A binder at this site had to cover exposed nonpolar side chains while also accommodating the hydroxyls, backbone groups and basic residues scattered among them, on a surface built from strands, loops and a stretch of helix. The target was a tyrosine specific protein phosphatases domain-containing protein from Rhodocyclaceae, and the binder was a nanobody. Binding was never measured, and all structures and outcomes described here were computed predictions.

Target sequence: MTVRSVTFISEASAVRLKPLPGAAIISIMNPGEEAALLEGWEQLLRVSVADASYDERTIASYGRMWALSSRGFPTKEHALAIRAFLDQLPPNIETLIIHCGAGVSRSGAVAKYAAERFSTHFPSEYDRYNEALYRLLVNPAVFDDALALIPTKKLSLARRICAAIGICSAR

Starting nanobody: EVQLVESGGGQVETGGSLRLSCQASGSSFKYYFMAWFRQRPGKEREFVATILPAGSLTTYGSSVKGRFTISRDNAKSTVYLQMNSLKPEDTAVYYCYAEYYAAESWGQGTQVTVSS

Structure prediction before any mutation:
């Protein structure tokens, strides 16, 4: 691995960069948002993920509603895609740039993980990064146990209708 | 919080050269994303040049490419803008800009005047 600089910045700053030899960029936007204008980059990963954080208690609290309530949240798949991109960087890539909208939370999480992985600088007191995304990057299986506890038994049509409209007599 | 102080502005004839400097406070300068912007009379602030922490990776606005060179000296916590082949259209207040871990800083600006 030859990455020796990891920088995270705002979208506004990232779009001012021209494609740079020896640099790779990870572009993070919300689901459904227009892609940042980053034409011509040879080493580019686009990640569509919302700035939402959670932990095991959040998953347990939503229970069966987790799949619907967590659309766009950081997932194992987002983390695996980011890790694979880093694993496959050509040896001439010395600079890694990560951006999101404001350059704070999602890009901070990825930059923290990348800096640790490549033994580059990350300020130890920066704490405004997306913690769920960071935890997934460190360990993509981190939420597997919590997710396995979500009930998977199919609901009858009557029970699915009851749950969807909130009119369940068993209270 | 980073404080940025520009210097090196002044008056010069068309075709001349100037070198702007921006000195940053703090010990983390080598990790800063650094840039120059300018504001021409009656116009919005516009991008001039940027240099990444790695120091060899630069980007320029189309109106200055080939004439201006951005560089940095991390030991002196300083970024430079070498301006050659100056034109009256380059007359502006030039601002130093830094971005470091979600914090933005701007200098107070230095005036460059290019006379016919």
């Amino acid at each position: 691995m030859t990455v020796r600089s990891v920088t995270f910045i705002s979208e506004a700053s990232a779009v001012r960069l021209k494609p740079l030899p020896g640099a790779a960029i990870i572009s993070i936007m919300n689901p459904g948002e227009e892609a940042a204008l980053l034409e011509g980059w040879e080493q580019l990963l686009r990640v569509s993920v919302a700035d939402a954080s959670y932990d095991e208690r959040t998953i347990a609290s939503y229970g069966r509603m987790w799949a619907l309530s967590s659309r766009g949240f950081p997932t194992k798949e987002h983390a695996l895609a980011i890790r694979a991109f880093l694993d496959q960087l050509p040896p001439n890539i010395e600079t890694l740039i990560i951006h999101c909208g404001a350059g704070v939370s999602r890009s901070g999480a990825v930059a923290k993980y990348a800096a640790e992985r490549f033994s580059t600088h990350f300020p130890s007191e920066y704490d405004r990064y997306n913690e769920a995304l960071y935890r997934l990057l460190v360990n993509p299986a981190v939420f597997d146990d919590a997710l396995a506890l979500i009930p998977t038994k199919k609901l009858s049509l009557a029970r699915r209708i009851c749950a969807a409209i909130g009119i369940c007599s068993a209270r | 919080e980073v404080q940025l102080v520009e210097s090196g502005g002044g008056q010069v004839e068309t075709g001349g050269s100037l070198r702007l400097s921006c000195q940053a406070s703090g010990s983390s300068f080598k990790y800063y994303f650094m840039a120059w912007f300018r504001q021409r009379p009656g116009k919005e602030r516009e991008f001039v040049a940027t240099i990444l922490p790695a120091g060899s990776l630069t980007t320029y606005g189309s109106s200055v490419k080939g004439r201006f060179t951005i560089s940095r000296d991390n030991a002196k916590s300083t970024v430079y803008l070498q301006m050659n082949s100056l034109k009256p259209e380059d007359t502006a207040v030039y601002y130093c800009y830094a971005e470091y871990y979600a914090a933005e800083s701007w200098g107070q600006g230095t005036q460059v005047t290019v006379s016919s």

Numbering is sequential along each chain and follows no antibody scheme. At the start, the nanobody's CDR3 stretched from the target's Phe8, Ile9 and Ser10 to its loops bearing Val104 and Tyr126. CDR1 met the target's Ile9, Ser13, Leu17 and His121, CDR2 lay around its Leu20 and Ile97, and framework residues Phe37 and Phe47 rested against its Arg16. Each step modified the incumbent, meaning the best design so far.

## Step 1: position 102

Tryptophan was put in place of Ala102, a CDR3 residue that sat against the target's Val104 and Tyr126. The predicted loss was large, and the starting design stayed. The variant could not be placed reliably on the target, perhaps because an indole could not fit where a methyl group had been.

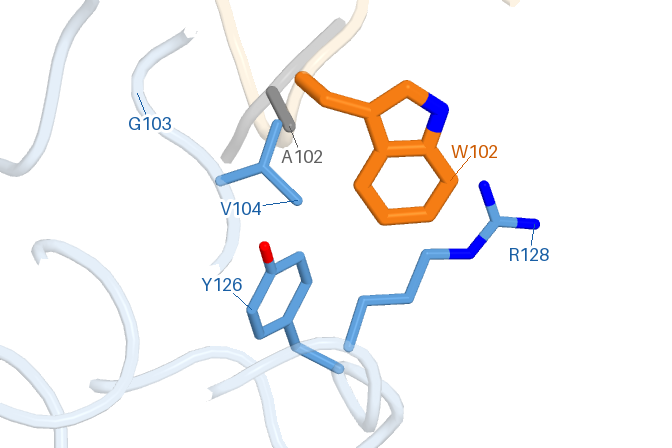
Tryptophan (orange) in place of Ala102 (gray), with the target's Gly103, Val104, Tyr126 and Arg128 in blue. Each close-up shows one of several predicted models, with close polar atoms joined by dashes; some don't hold up in repeat predictions, and the text doesn't count them.

## Step 2: position 99

Arginine was tried in place of Glu99, which touched the target's Ile9 and hydrogen-bonded to its Ser13 and the backbone of its Ser10. This was predicted to weaken binding greatly and was discarded. No dependable pose emerged. A longer, positive hydrogen-bond donor probably could not replace a carboxylate acting as an acceptor.

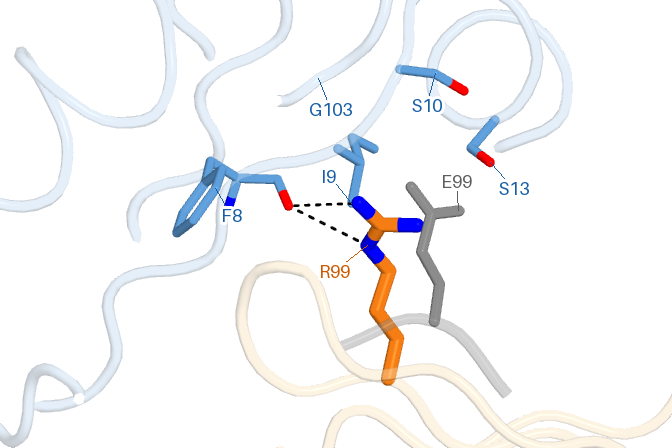
Arginine in place of Glu99, with the target's Ile9, Ser10 and Ser13.

## Step 3: position 102

Glutamate in place of Ala102 altered the contact with the target's Val104 and Tyr126. The variant was far inferior by the score, so alanine remained. As with tryptophan, the binding geometry was uncertain. Both replacements were larger than alanine, suggesting limited room, and burying a charge may have added to the cost.

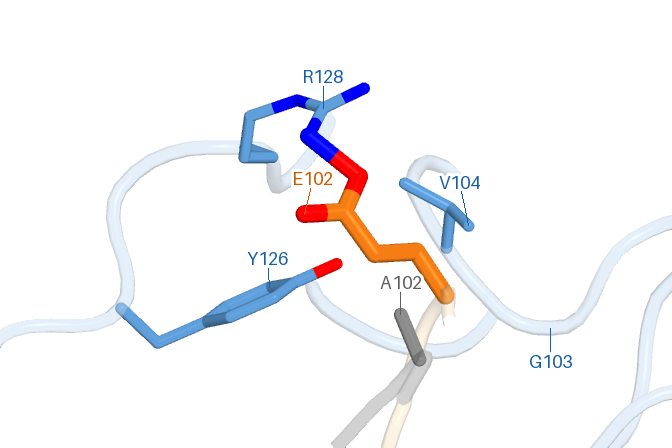
Glutamate in place of Ala102, with the target's Val104, Tyr126 and Arg128.

## Step 4: positions 56 and 101

This step combined asparagine in place of Ser56 with serine in place of Tyr101. Ser56, in CDR2, had no lasting target contact, whereas Tyr101 lay against the target's Phe8, His121, Phe122, Pro123 and Tyr126. The modelled interaction got stronger, and the double variant became the incumbent.

Asn56 likewise found no regular partner. Ser101 retained only Pro123 from the old contacts, but its backbone hydrogen-bonded to the target's Arg128, and the binder's Tyr100 now also touched Pro123. A smaller residue may have let CDR3 settle differently, although this step did not separate the two substitutions.

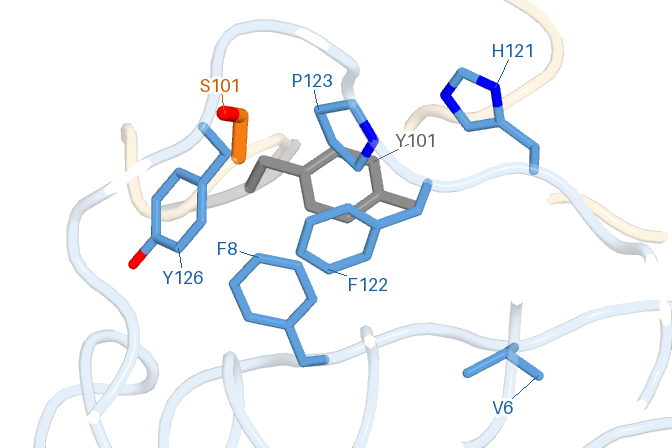
Serine in place of Tyr101, with the target's Phe8, His121, Phe122, Pro123 and Tyr126.

## Step 5: position 101

Phenylalanine went in place of Ser101, which touched the target's Pro123 and bonded through its backbone to Arg128. It underperformed in silico, and serine was kept.

The ring contacted the target's Phe8, His121, Phe122 and Pro123, and the binder's Ala102 reached Phe8. However, the Arg128 bond disappeared, as did one from the binder's Thr59 to the backbone of the target's Lys18. The extra packing apparently did not repay those losses.

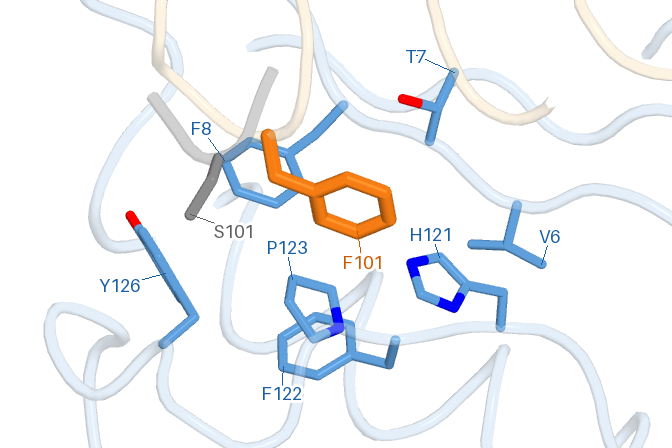
Phenylalanine in place of Ser101, with the target's Phe8, His121, Phe122 and Pro123.

## Step 6: position 101

Next came asparagine in place of Ser101, the partner of the target's Pro123 and Arg128. The result was a predicted loss, leaving the incumbent unchanged. Asn101 preserved both interactions and added the target's Tyr126, so the contacts did not explain the outcome. With the phenylalanine result, it suggested a preference for a small side chain.

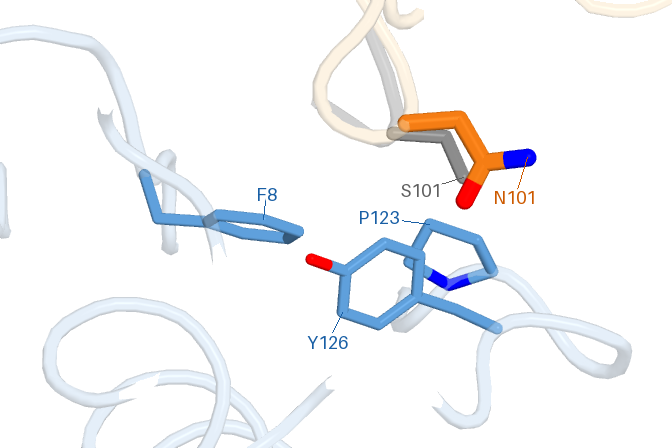
Asparagine in place of Ser101, with the target's Phe8, Pro123 and Tyr126.

## Step 7: position 33

In CDR1, tyrosine was put in place of Phe33, whose ring rested on the target's Ile9, Ser13 and Leu17. The substitution was predicted to strengthen binding and was carried forward.

Tyr33 gave up Leu17 but stayed against Ile9 and Ser13, and it formed a hydrogen bond to the Ser13 backbone. The added hydroxyl probably satisfied a polar group at the edge of the patch while the ring preserved most of the packing.

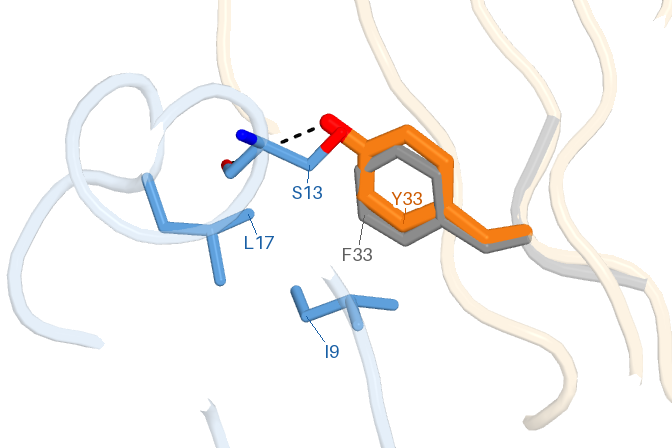
Tyrosine in place of Phe33, with the target's Ile9, Ser13 and Leu17.

## Step 8: positions 59 and 102

Isoleucine in place of Thr59 was paired with tyrosine in place of Ala102. Thr59 touched the target's Leu17 and Lys18 and bonded to the Lys18 backbone, while Ala102 met its Val104 and Tyr126. The modelled interaction got much weaker, and neither substitution was kept.

The complex had no trustworthy arrangement. Crowding at 102 would fit the earlier results, but isoleucine also removed a hydroxyl able to hydrogen-bond, so either change could have contributed.

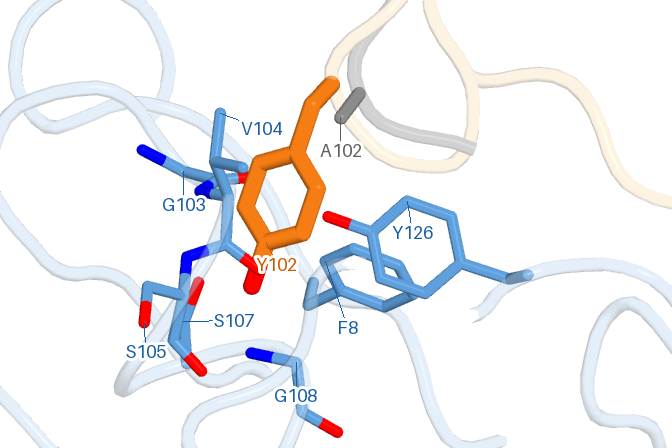
Tyrosine in place of Ala102, overlaid on the earlier design's pose, with the target's Phe8, Gly103, Val104 and Tyr126.

## Step 9: position 100

Arginine was introduced in place of Tyr100, which hydrogen-bonded to the target's His121 and leaned on its Pro123. A large predicted loss followed, and tyrosine stayed. New contacts could not be assigned with confidence. A flexible cation may have been a poor substitute for a flat ring against proline.

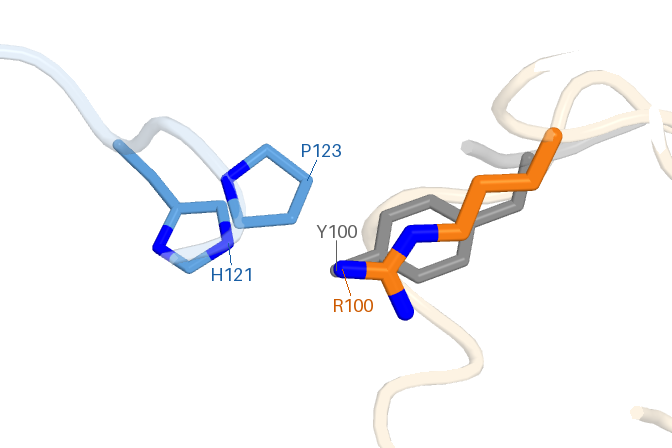
Arginine in place of Tyr100, with the target's His121 and Pro123.

## Step 10: positions 54 and 58

CDR2 received serine in place of Ala54 and tryptophan in place of Thr58. The original residues only grazed the target's Thr95 and Leu20, respectively. The pair was inferior by the score and was dropped.

Both contacts remained marginal, and the binder's Thr59 lost its bond to the target's Lys18 backbone. The loop may have shifted without gaining anything in return, though neither substitution could be singled out.

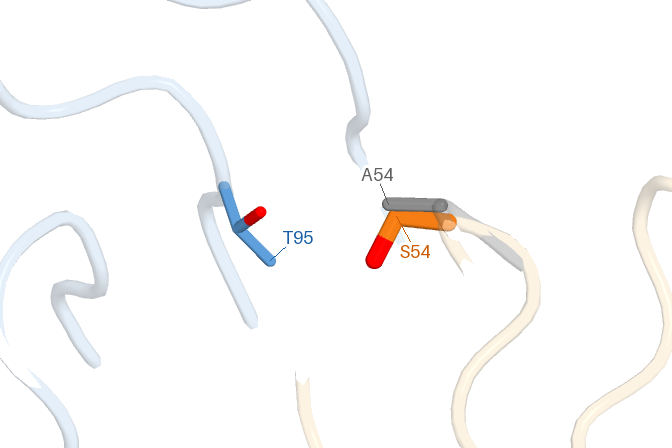
Serine in place of Ala54, with the target's Thr95.

## Step 11: position 53

Tyrosine was tried in place of Pro53, which brushed the target's Thr7. Binding was predicted to weaken, so proline was retained.

Tyr53 reached the target's Ser5, and the binder's Tyr33 and Leu52 gained contacts with the target's Leu17 and Thr7, respectively. The binder's Glu99 added a hydrogen bond to Ser10 on the target, while its Thr59 lost contact with Leu17. These mostly added contacts did not account for the result; proline's rigidity may have helped to shape CDR2.

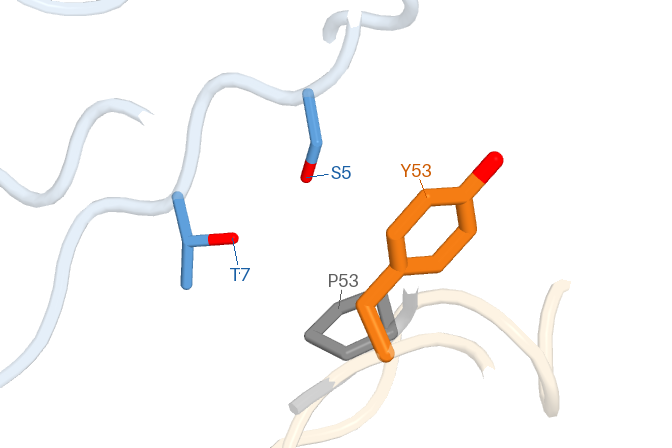
Tyrosine in place of Pro53, with the target's Ser5 and Thr7.

## Step 12: position 99

Tyrosine in place of Glu99 changed the residue that engaged the target's Ile9, Ser10 and Ser13. The variant underperformed severely in silico and was set aside. It had no well-defined pose, plausibly because a bulky phenol could not reproduce the carboxylate's hydrogen bonds in the same space.

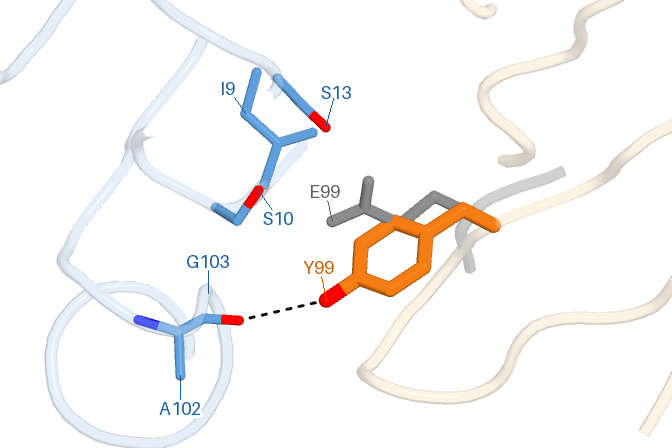
Tyrosine in place of Glu99, with the target's Ile9, Ser10, Ser13 and Gly103.

## Step 13: position 52

Methionine went in place of Leu52, which in the incumbent touched the target's Leu17 and Ile97. Predicted binding was essentially unchanged, and leucine stayed. Met52 held both contacts and added the target's Thr7, but the binder's Tyr33 lost its bond to the target's Ser13 backbone. The two effects may have cancelled.

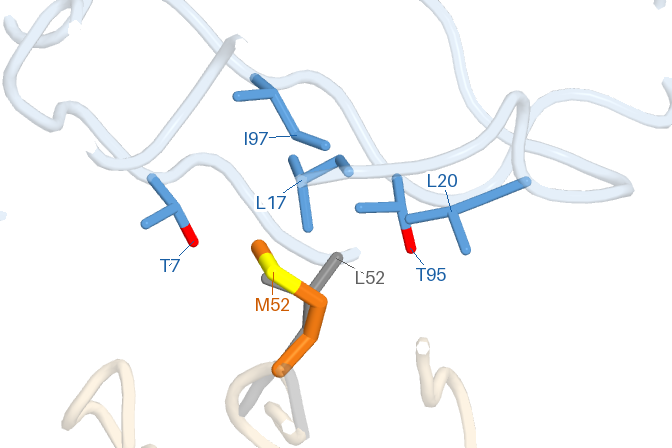
Methionine in place of Leu52, with the target's Thr7, Leu17 and Ile97.

## Step 14: position 54

Leucine was put in place of Ala54, which made only glancing contact with the target's Thr95. This variant outperformed the incumbent in silico and replaced it.

Leu54 lay against the target's Arg4, Ser5 and Glu94. The longer side chain probably spanned a gap that alanine left open. Arginine and glutamate carry methylene groups behind their charged tips, so even they can offer a surface for leucine.

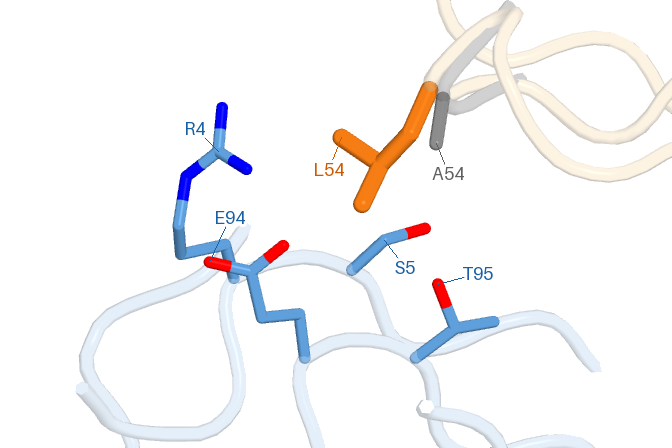
Leucine in place of Ala54, with the target's Arg4, Ser5, Glu94 and Thr95.

## Step 15: positions 99 and 100

Glutamine in place of Glu99 came together with lysine in place of Tyr100. The glutamate had engaged the target's Ile9, Ser10 and Ser13, and the tyrosine its His121 and Pro123. By the score the pair was far inferior, and the incumbent stood.

No reliable complex was obtained. Losing the carboxylate and the ring together probably disturbed adjacent anchors, but the effect of glutamine alone remained unknown.

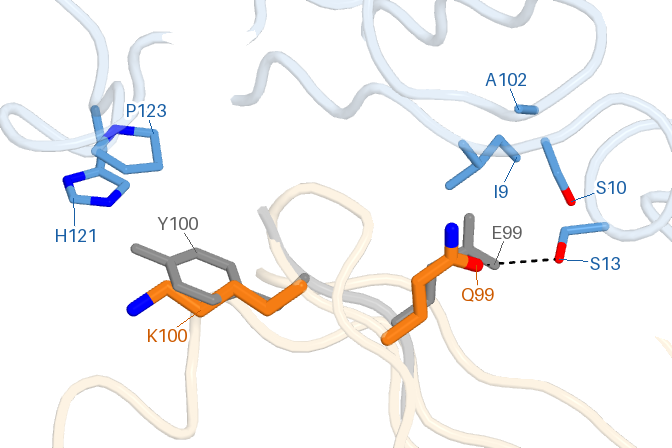
Glutamine in place of Glu99 and lysine in place of Tyr100, with the target's Ser10, Ser13, His121 and Pro123.

## Step 16: position 99

Valine was tried in place of Glu99, which lay on the target's Ile9 and bonded to its Ser10 and Ser13. The modelled interaction became much weaker, and glutamate was kept.

Val99 merely skimmed the target's Phe8, Ile9 and Ser13. The binder's Leu52 gained the target's Leu20, but Leu54 came away from the target's Arg4 and Glu94. Since valine is smaller than glutamate, lost hydrogen bonding fitted the results at this position better than excess bulk alone.

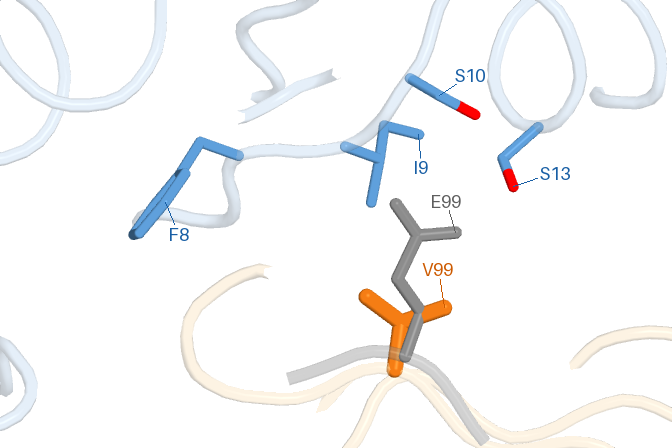
Valine in place of Glu99, with the target's Phe8, Ile9, Ser10 and Ser13.

## The resulting design and the target's preferences

The best design came from step 14: EVQLVESGGGQVETGGSLRLSCQASGSSFKYYYMAWFRQRPGKEREFVATILPLGNLTTYGSSVKGRFTISRDNAKSTVYLQMNSLKPEDTAVYYCYAEYSAAESWGQGTQVTVSS

It carried tyrosine in place of Phe33, leucine in place of Ala54, asparagine in place of Ser56 and serine in place of Tyr101. It was far superior to the start by the score, and its interface was predicted with confidence.

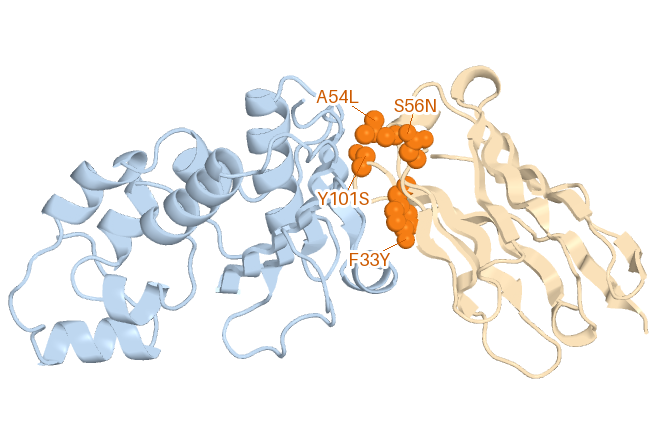
The whole final complex, with the target pale blue, the binder pale orange and the side chains that differ from the start as orange spheres.

In CDR3, the predictions favored glutamate at 99 to hydrogen-bond with the target's Ser10 and Ser13, and tyrosine at 100 against its His121 and Pro123. They favored small residues next: serine at 101, with its backbone bonded to the target's Arg128, and alanine at 102 against its Val104 and Tyr126.

Elsewhere they favored a hydroxyl-bearing ring at 33, leucine or methionine at 52, and the nonpolar reach of leucine at 54. The binder's Thr59 supplied a hydrogen bond to the target's Lys18 backbone, while its Tyr31, Phe37, Phe47 and Leu57 made contacts that were never tested by substitution. The predictions argued against replacing the carboxylate at 99, putting a cation at 100, enlarging 101 or 102, and exchanging Pro53 for tyrosine. Added contact was a poor guide by itself, especially when it cost an existing hydrogen bond.